# Tuning a minibinder against a Hydrotalea DinB family protein

How can a small protein grip a surface that is oily in one place and polar in the next? This site, on a DinB family protein from Hydrotalea, mixes tyrosines and methionines with histidines and charged side chains. A binder must cover the nonpolar parts without stranding polar groups that give up their water.

Target sequence: MSRPLVGDYPAYYENYIQLTGGSNNMHELVQNFSNSLQEFYTSLPVDKENFSYAPGKWTPKDILQHVIDTERIMVYRMLTFARSDNKSLPGFDEEWYAKRANAGNRTLKSLQDEWVALRASSNQFLMSLTEDMLSLSGTANNYKVTVNAMGFMLFGHLLHHKKVLQEKYLQ

Starting binder, 75 residues: GVEELQRELRRFVARRAAQIDGDPDDPAEKRAVKRDVAAEYRELRRRLRRQGASPDDEDALRQSHRQARPGIGFL

Co-folded model of the target and the binder:
């Protein structure tokens, strides 16, 4: 399967697709980004773990919890559609989830360990997807989206938050 | 035709989302984009109607708007 086409994903998330430039399929996404993303997210400095660059902005712990929650939800959606279960799936309120997660009471290490385990599990699932499964689509949060596009958006989301962390938190 | 306007809407949404300084998943940013997308949709719909569009064309553009605007929460 190639890169997602126009119409396979919401235009609002075009930037997430663009961030995955240089990867042409699911295998290349996993190969090109897994190690660098792991190195980045597992090396977040403890002395910045609770830093917020402006009132009301997330901390690095909040962001790590958010990417964990998002990956779980995205993989669930991909699983559902890859099994030809064409139901309409709800969105999730990331602000509400962030407030309820209580990420600040966890250690950065605990979050990083969970993220590493989740990434390993997700990569096995992603590598299992056939061409036919990747072409399947469904509705999530009222968006029509293909399984292939959701995989690209999953990596795009991780890359986006890496960029935010680098630019706003770790300067 | 309607296909051109659908492409314009899609480009507008992508460009507008790229202007977000910070987190595109922030609810306040999403609300601002939703307002701007709705305004662009209304302008495109007005242009479509001036061209004498069919009900099917208007439905197609309306569906494109529903699929283009951000909802609450990530995807």
């Amino acid at each position: 399967m190639s890169r997602p086409l126009v119409g396979d994903y919401p235009a609002y998330y075009e930037n997430y697709i663009q961030l995955t430039g240089g990867s042409n399929n699911m295998h290349e996404l996993v190969q090109n980004f897994s190690n660098s993303l792991q190195e980045f997210y597992t090396s977040l400095p403890v002395d910045k773990e609770n830093f917020s660059y402006a009132p009301g902005k997330w901390t690095p712990k909040d962001i790590l919890q958010h990417v964990i929650d998002t990956e779980r939800i995205m993989v669930y959606r991909m699983l559902t559609f890859a099994r030809s279960d064409n139901k309409s799936l709800p969105g999730f309120d990331e602000e509400w989830y962030a407030k309820r997660a209580n990420a600040g009471n966890r250690t950065l290490k605990s979050l990083q360990d969970e993220w590493v385990a989740l990434r390993a599990s997700s990569n096995q699932f992603l590598m299992s997807l056939t061409e036919d499964m990747l072409s399947l689509s469904g509705t999530a949060n009222n968006y029509k989206v293909t399984v292939n596009a959701m995989g690209f958006m999953l990596f795009g989301h991780l890359l986006h938050h890496k960029k935010v962390l680098q630019e706003k938190y770790l300067q | 035709g309607v296909e051109e306007l659908q492409r314009e809407l899609r480009r507008f949404v992508a460009r507008r989302a790229a202007q977000i300084d910070g987190d595109p998943d922030d609810p306040a940013e999403k609300r601002a984009v939703k307002r701007d997308v709705a305004a662009e949709y209304r302008e495109l719909r007005r242009r479509l109607r001036r061209q004498g569009a069919s009900p099917d064309d208007e439905d197609a553009l309306r569906q494109s708007h529903r699929q283009a605007r951000p909802g609450i929460g990530f995807l």

Nothing here is measured: both the structures and the effects of mutations are computed predictions. Each candidate carries one mutation in the binder and is compared with the parent, the best design up to that point.

## F74L

Q: Binder Phe74 lies against the target's Tyr13, Tyr16, Thr70, Met74, Phe92, Met153 and His157. What happens when it becomes leucine?

A: The mutation is predicted to be neutral, and the parent stays. Leucine loses the target's Phe92 and Met153 but keeps the other packing, and its backbone hydrogen bond moves from target Glu94 to Arg77. A nonpolar side chain seems sufficient, even without a ring.

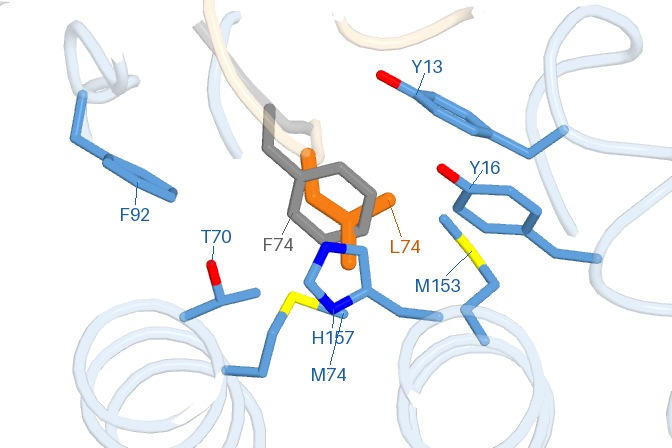
F74L among target Tyr13, Tyr16, Met74 and His157, with the old side chain gray, the new one orange and target residues blue. These views use one predicted model apiece and draw its polar contacts as dashes; only those that persist from model to model count as bonds in the text.

## P24Q

Q: In a binder loop, Pro24 touches the target's Tyr12, Tyr16 and His160, and its backbone bonds to Tyr12. How does glutamine compare?

A: Predicted affinity is much higher, and this candidate becomes the parent. Gln24 stays against target Tyr12 and Tyr16 while adding hydrogen bonds to Asn15 and the Tyr12 backbone. Binder Asp23 now bonds to target His160, and binder Asp25 to target Tyr16. The amide offers bonds that proline cannot, and a freer loop may settle better.

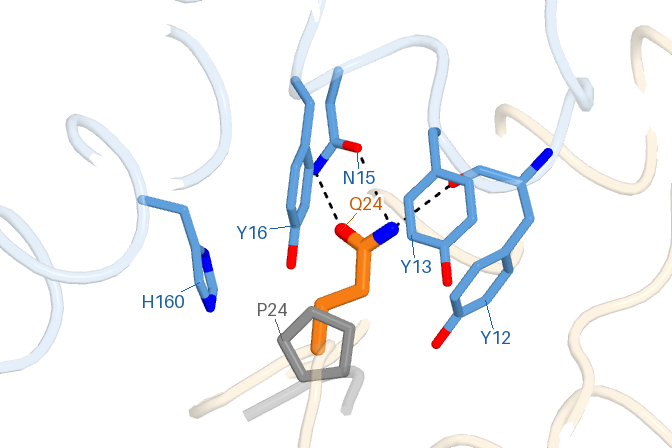
P24Q beside target Tyr12, Asn15, Tyr16 and His160.

## G73P

Q: Gly73, at the end of the binder's third helix, makes a backbone hydrogen bond to target Tyr13. What does proline do here?

A: It ranks far worse. Pro73 only grazes target Glu94, and neighbouring binder Ile72 loses its contacts with target Asp93 and Asn141. Proline restricts the backbone and lacks an amide hydrogen, which probably disturbs the path of the binder's tail.

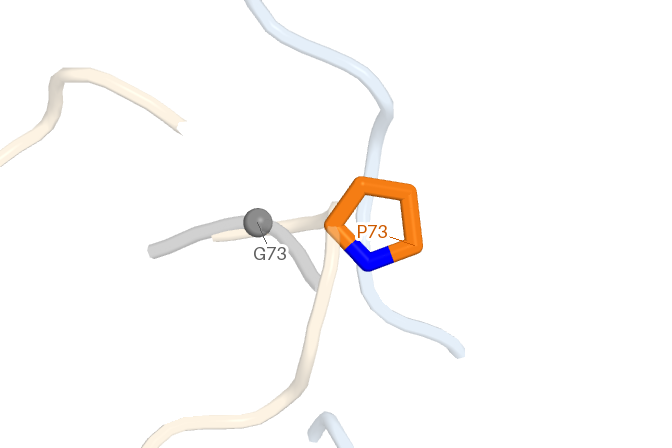
G73P, with the old binder laid onto the new pose and no target residue close enough to draw.

## V33Y

Q: Val33, in the binder's second helix, rests on target Tyr12. How does a tyrosine fare in its place?

A: The mutation is predicted to be strongly deleterious. Tyr33 still touches target Tyr12, but binder Gln67 and Ala68 lose hydrogen bonds to the backbone of target Lys144 and Tyr12, respectively. The larger ring may crowd the space around that target tyrosine.

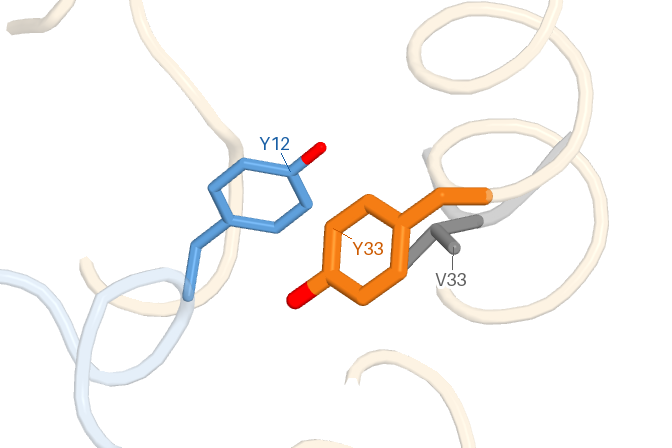
V33Y next to target Tyr12.

## L75E

Q: The binder's last residue, Leu75, nestles among target Pro10, Met74, Tyr143, Val145, Met150 and Met153. What follows from making it glutamate?

A: Predicted affinity is lower. Glu75 bonds to target Asn141 and touches Tyr143, but leaves the methionines, proline and valine. A carboxylate is costly to bury, so the new bond probably cannot repay the lost nonpolar packing.

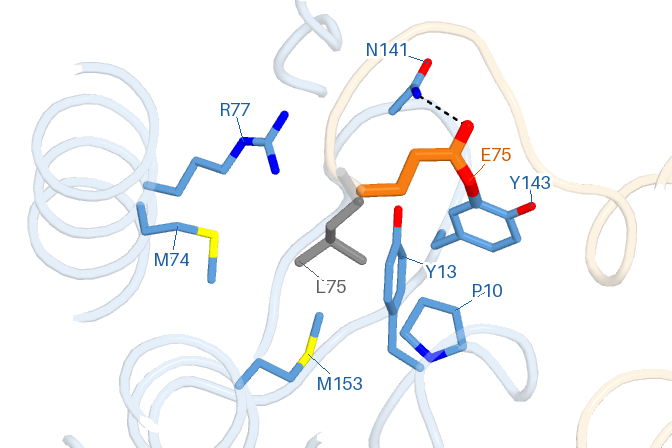
L75E with target Pro10, Met74, Asn141, Tyr143 and Met153.

## L75S

Q: Besides that packing, binder Leu75 makes backbone bonds to target Tyr13 and Arg77. How does a small serine do?

A: This candidate ranks worse than the parent. Ser75 keeps the bond to target Arg77 and finds others to Glu94 and the Phe92 backbone, but abandons leucine's pocket. Since serine's side chain is uncharged, missing hydrophobic contact is the likelier common cause with glutamate.

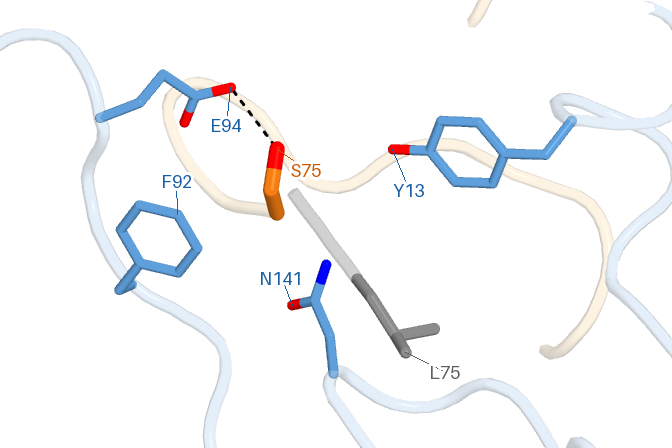
L75S near target Tyr13, Phe92, Glu94 and Asn141, with the old binder laid onto the new pose.

## L75W

Q: What if binder Leu75, in its methionine-lined pocket on the target, becomes tryptophan?

A: Predicted affinity is much lower. Trp75 packs on target Tyr13, Tyr16, Thr70, Met74, Phe92, Met153 and His157, largely the site that binder Phe74 occupies in the parent. It may be too large for leucine's place and compete with its neighbour, so greasiness alone seems insufficient.

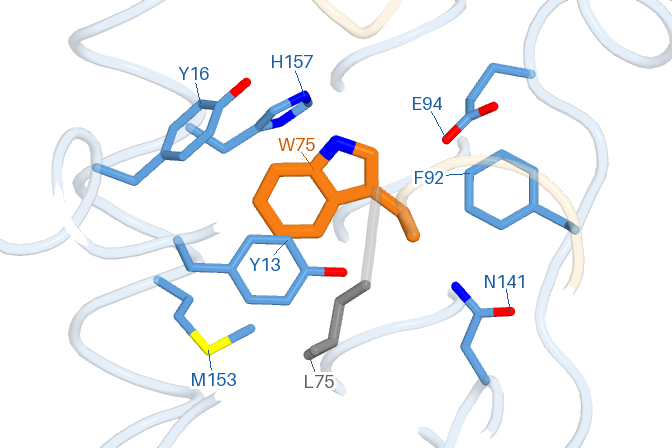
L75W among target Tyr13, Tyr16, Phe92, Met153 and His157.

## F74L alongside Gln24

Q: In the parent carrying Gln24, binder Phe74 contacts target Tyr13, Tyr16, Thr70, Met74, Met153 and His157. What does leucine do in this setting?

A: The candidate ranks about level with the parent, which is retained. Leu74 keeps all those partners and adds a backbone bond to target Arg77, again suggesting that either side chain suits the pocket.

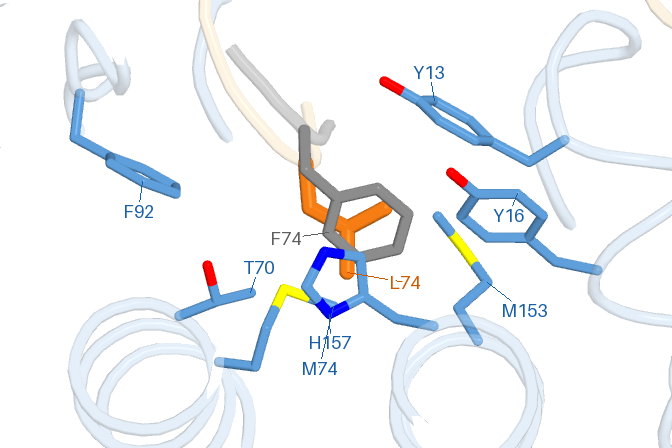
F74L with target Tyr13, Tyr16, Thr70, Met74, Met153 and His157.

## I20K

Q: Binder Ile20, in the loop after the first helix, only brushes target Tyr12. What is the effect of lysine?

A: It is predicted to be highly deleterious. Lys20 has no lasting target contact, and the backbone bond between binder Ala68 and target Tyr12 disappears. The contacts do not explain so large an effect; isoleucine may help support the binder's own fold.

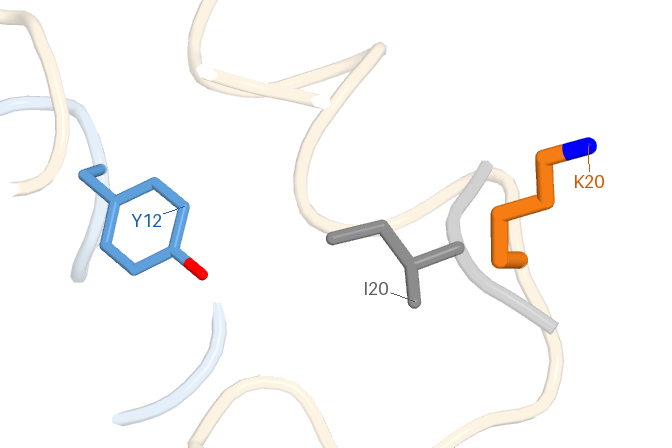
I20K near target Tyr12.

## G73D

Q: Binder Gly73 meets target Tyr13 through its backbone. What comes of giving it aspartate's side chain?

A: The design ranks far worse. Asp73 forms a salt bridge with target Arg77 and packs on Gly91, Phe92 and Asn141, but the binder shifts. Its Gln24 loses the bonds to target Tyr12, and its Asp23 the bond to target His160. Together with proline, this suggests the position needs glycine's smallness or flexibility.

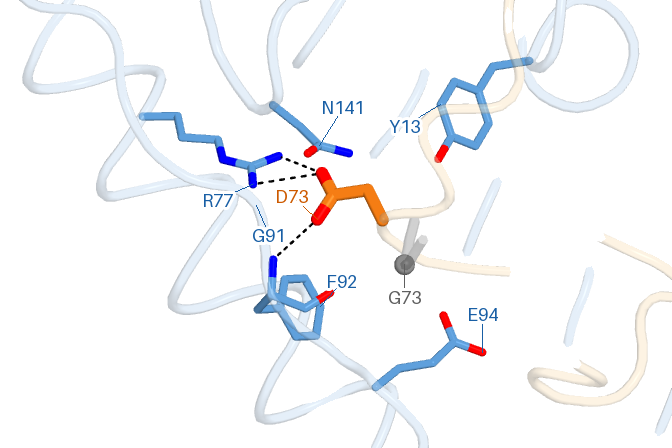
G73D with target Tyr13, Arg77, Gly91, Phe92 and Asn141.

## K30F

Q: Lys30, in the binder's second helix, lies along target Tyr12 and forms a salt bridge with Glu94. How does phenylalanine perform?

A: Predicted affinity is far lower than the parent's. Phe30 retains the packing but not the salt bridge. Losing the positive charge may matter especially because binder Asp25 sits close to the like-charged target Glu94.

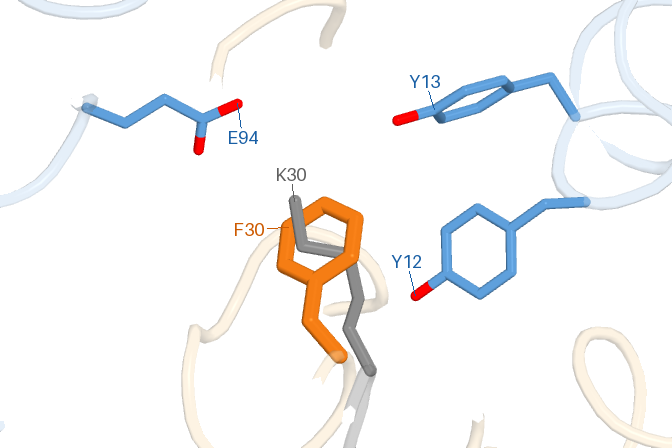
K30F beside target Tyr12, Tyr13 and Glu94.

## D25Y

Q: Binder Asp25 hydrogen-bonds to target Tyr16, His157 and His161, while lying near the acidic Glu94. What does tyrosine bring?

A: A strongly deleterious effect is predicted. Tyr25 packs on target Trp58 and Glu95 and makes none of aspartate's bonds. The compact carboxylate's fit to the histidines apparently outweighs any repulsion from target Glu94.

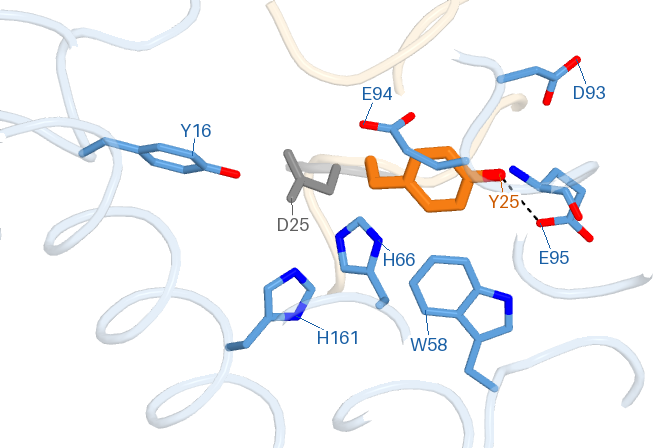
D25Y with target Tyr16, Trp58, Glu94, Glu95 and His161.

## P70D

Q: Pro70, in the binder's third helix, packs on target Tyr12. What happens with aspartate?

A: The mutation is predicted to be strongly beneficial, so the new parent carries both Gln24 and Asp70. Asp70 touches target Asn142 and makes a backbone bond to Asn141, while binder Ile20 and Ile72 come against target Tyr12.

The tail also rearranges: binder Phe74 moves toward target Pro10, Val145 and Met150, and binder Leu75 toward target Tyr13, Tyr16 and His157. With no salt bridge from Asp70, the gain may owe more to backbone freedom than to charge. The bond from binder Ala68 to target Tyr12 is lost here too, so it seems dispensable.

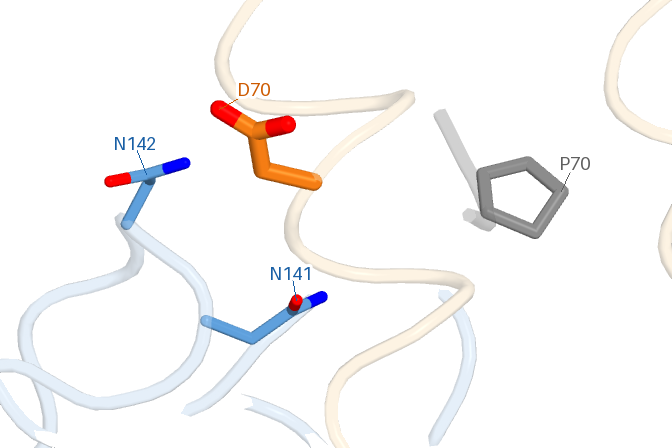
P70D by target Asn141 and Asn142, with the old binder laid onto the new pose.

## K30R

Q: Binder Lys30 still touches target Tyr12 and pairs with Glu94. How does arginine compare?

A: Predicted affinity is essentially unchanged, and lysine stays. Arg30 preserves both interactions. Set beside phenylalanine, this points to a need for a long, positively charged side chain.

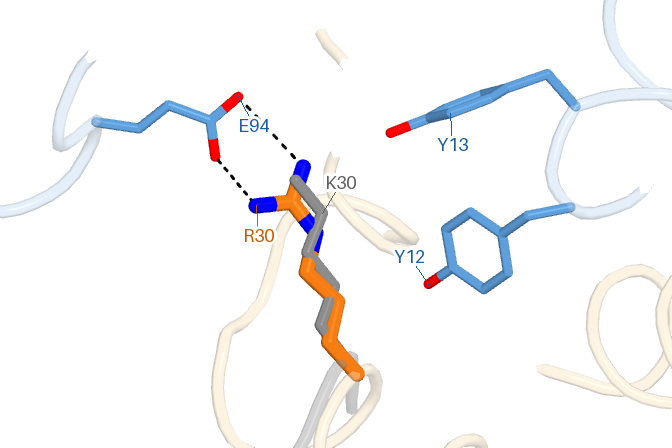
K30R beside target Tyr12, Tyr13 and Glu94.

## V33I

Q: Binder Val33 remains against target Tyr12. What does isoleucine's extra carbon do?

A: The change is predicted to be neutral and is not carried forward. Ile33 packs on the same target ring, while binder Asp25 exchanges some hydrogen-bond partners. A modest branched side chain seems to fit where tyrosine's bulk does not.

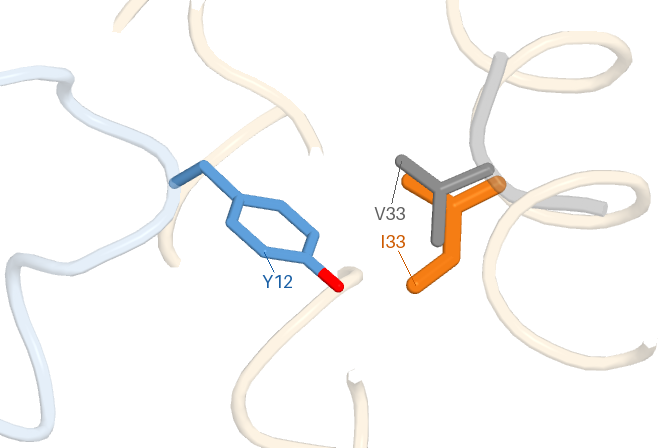
V33I next to target Tyr12.

## V13P

Q: Val13, in the binder's first helix, contacts target Ala11 and Tyr12. What is the result of placing proline there?

A: It ranks about the same, leaving the parent in place. Pro13 keeps target Tyr12 but loses Ala11, and binder Arg11 and Arg31 gain salt bridges to target Glu14 and Glu95, respectively. Proline usually strains a helix; gains and losses may cancel, though the contacts do not settle this.

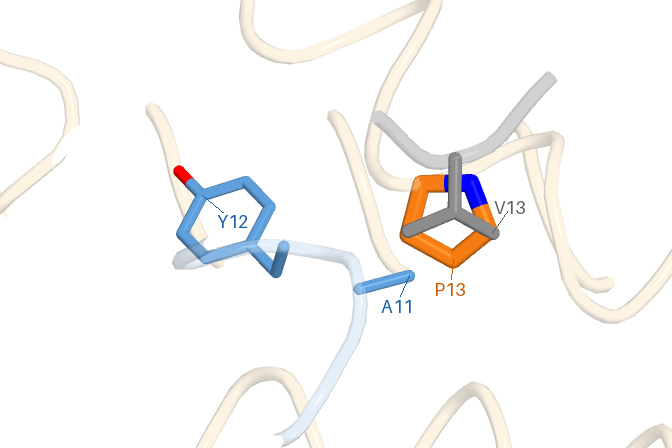
V13P near target Ala11 and Tyr12.

## The final design

The best design combines P24Q and P70D. It ranks far better than the start, and its interface is predicted with confidence.

Final sequence: GVEELQRELRRFVARRAAQIDGDQDDPAEKRAVKRDVAAEYRELRRRLRRQGASPDDEDALRQSHRQARDGIGFL

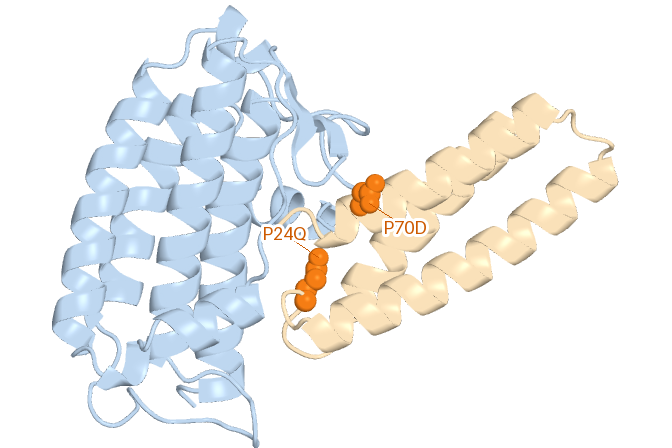
The whole final complex, with the target pale blue, the binder pale orange and the side chains that differ from the start as orange spheres.

## What this target wants

The predictions favor a nonpolar tail in the hollow around the target's Met74 and Met153. Binder position 74 accepts phenylalanine or leucine, while leucine at 75 beats glutamate, serine and tryptophan, although these comparisons precede the tail's rearrangement. Gly73 is best left alone.

Target Tyr12 gathers nonpolar contacts from binder positions 13, 17, 20, 33 and 72. The models prefer valine or isoleucine to tyrosine at 33, and isoleucine to lysine at 20.

The polar part of the site favors matched partners on the binder: Gln24 for target Asn15 and the Tyr12 backbone, Asp25 for the target's histidines, and lysine or arginine at 30 for target Glu94. Polar residues outrank proline at binder positions 24 and 70. The predictions argue against trading the charged residues at 25 and 30 for aromatic rings, or gaining a local contact at the cost of the overall pose.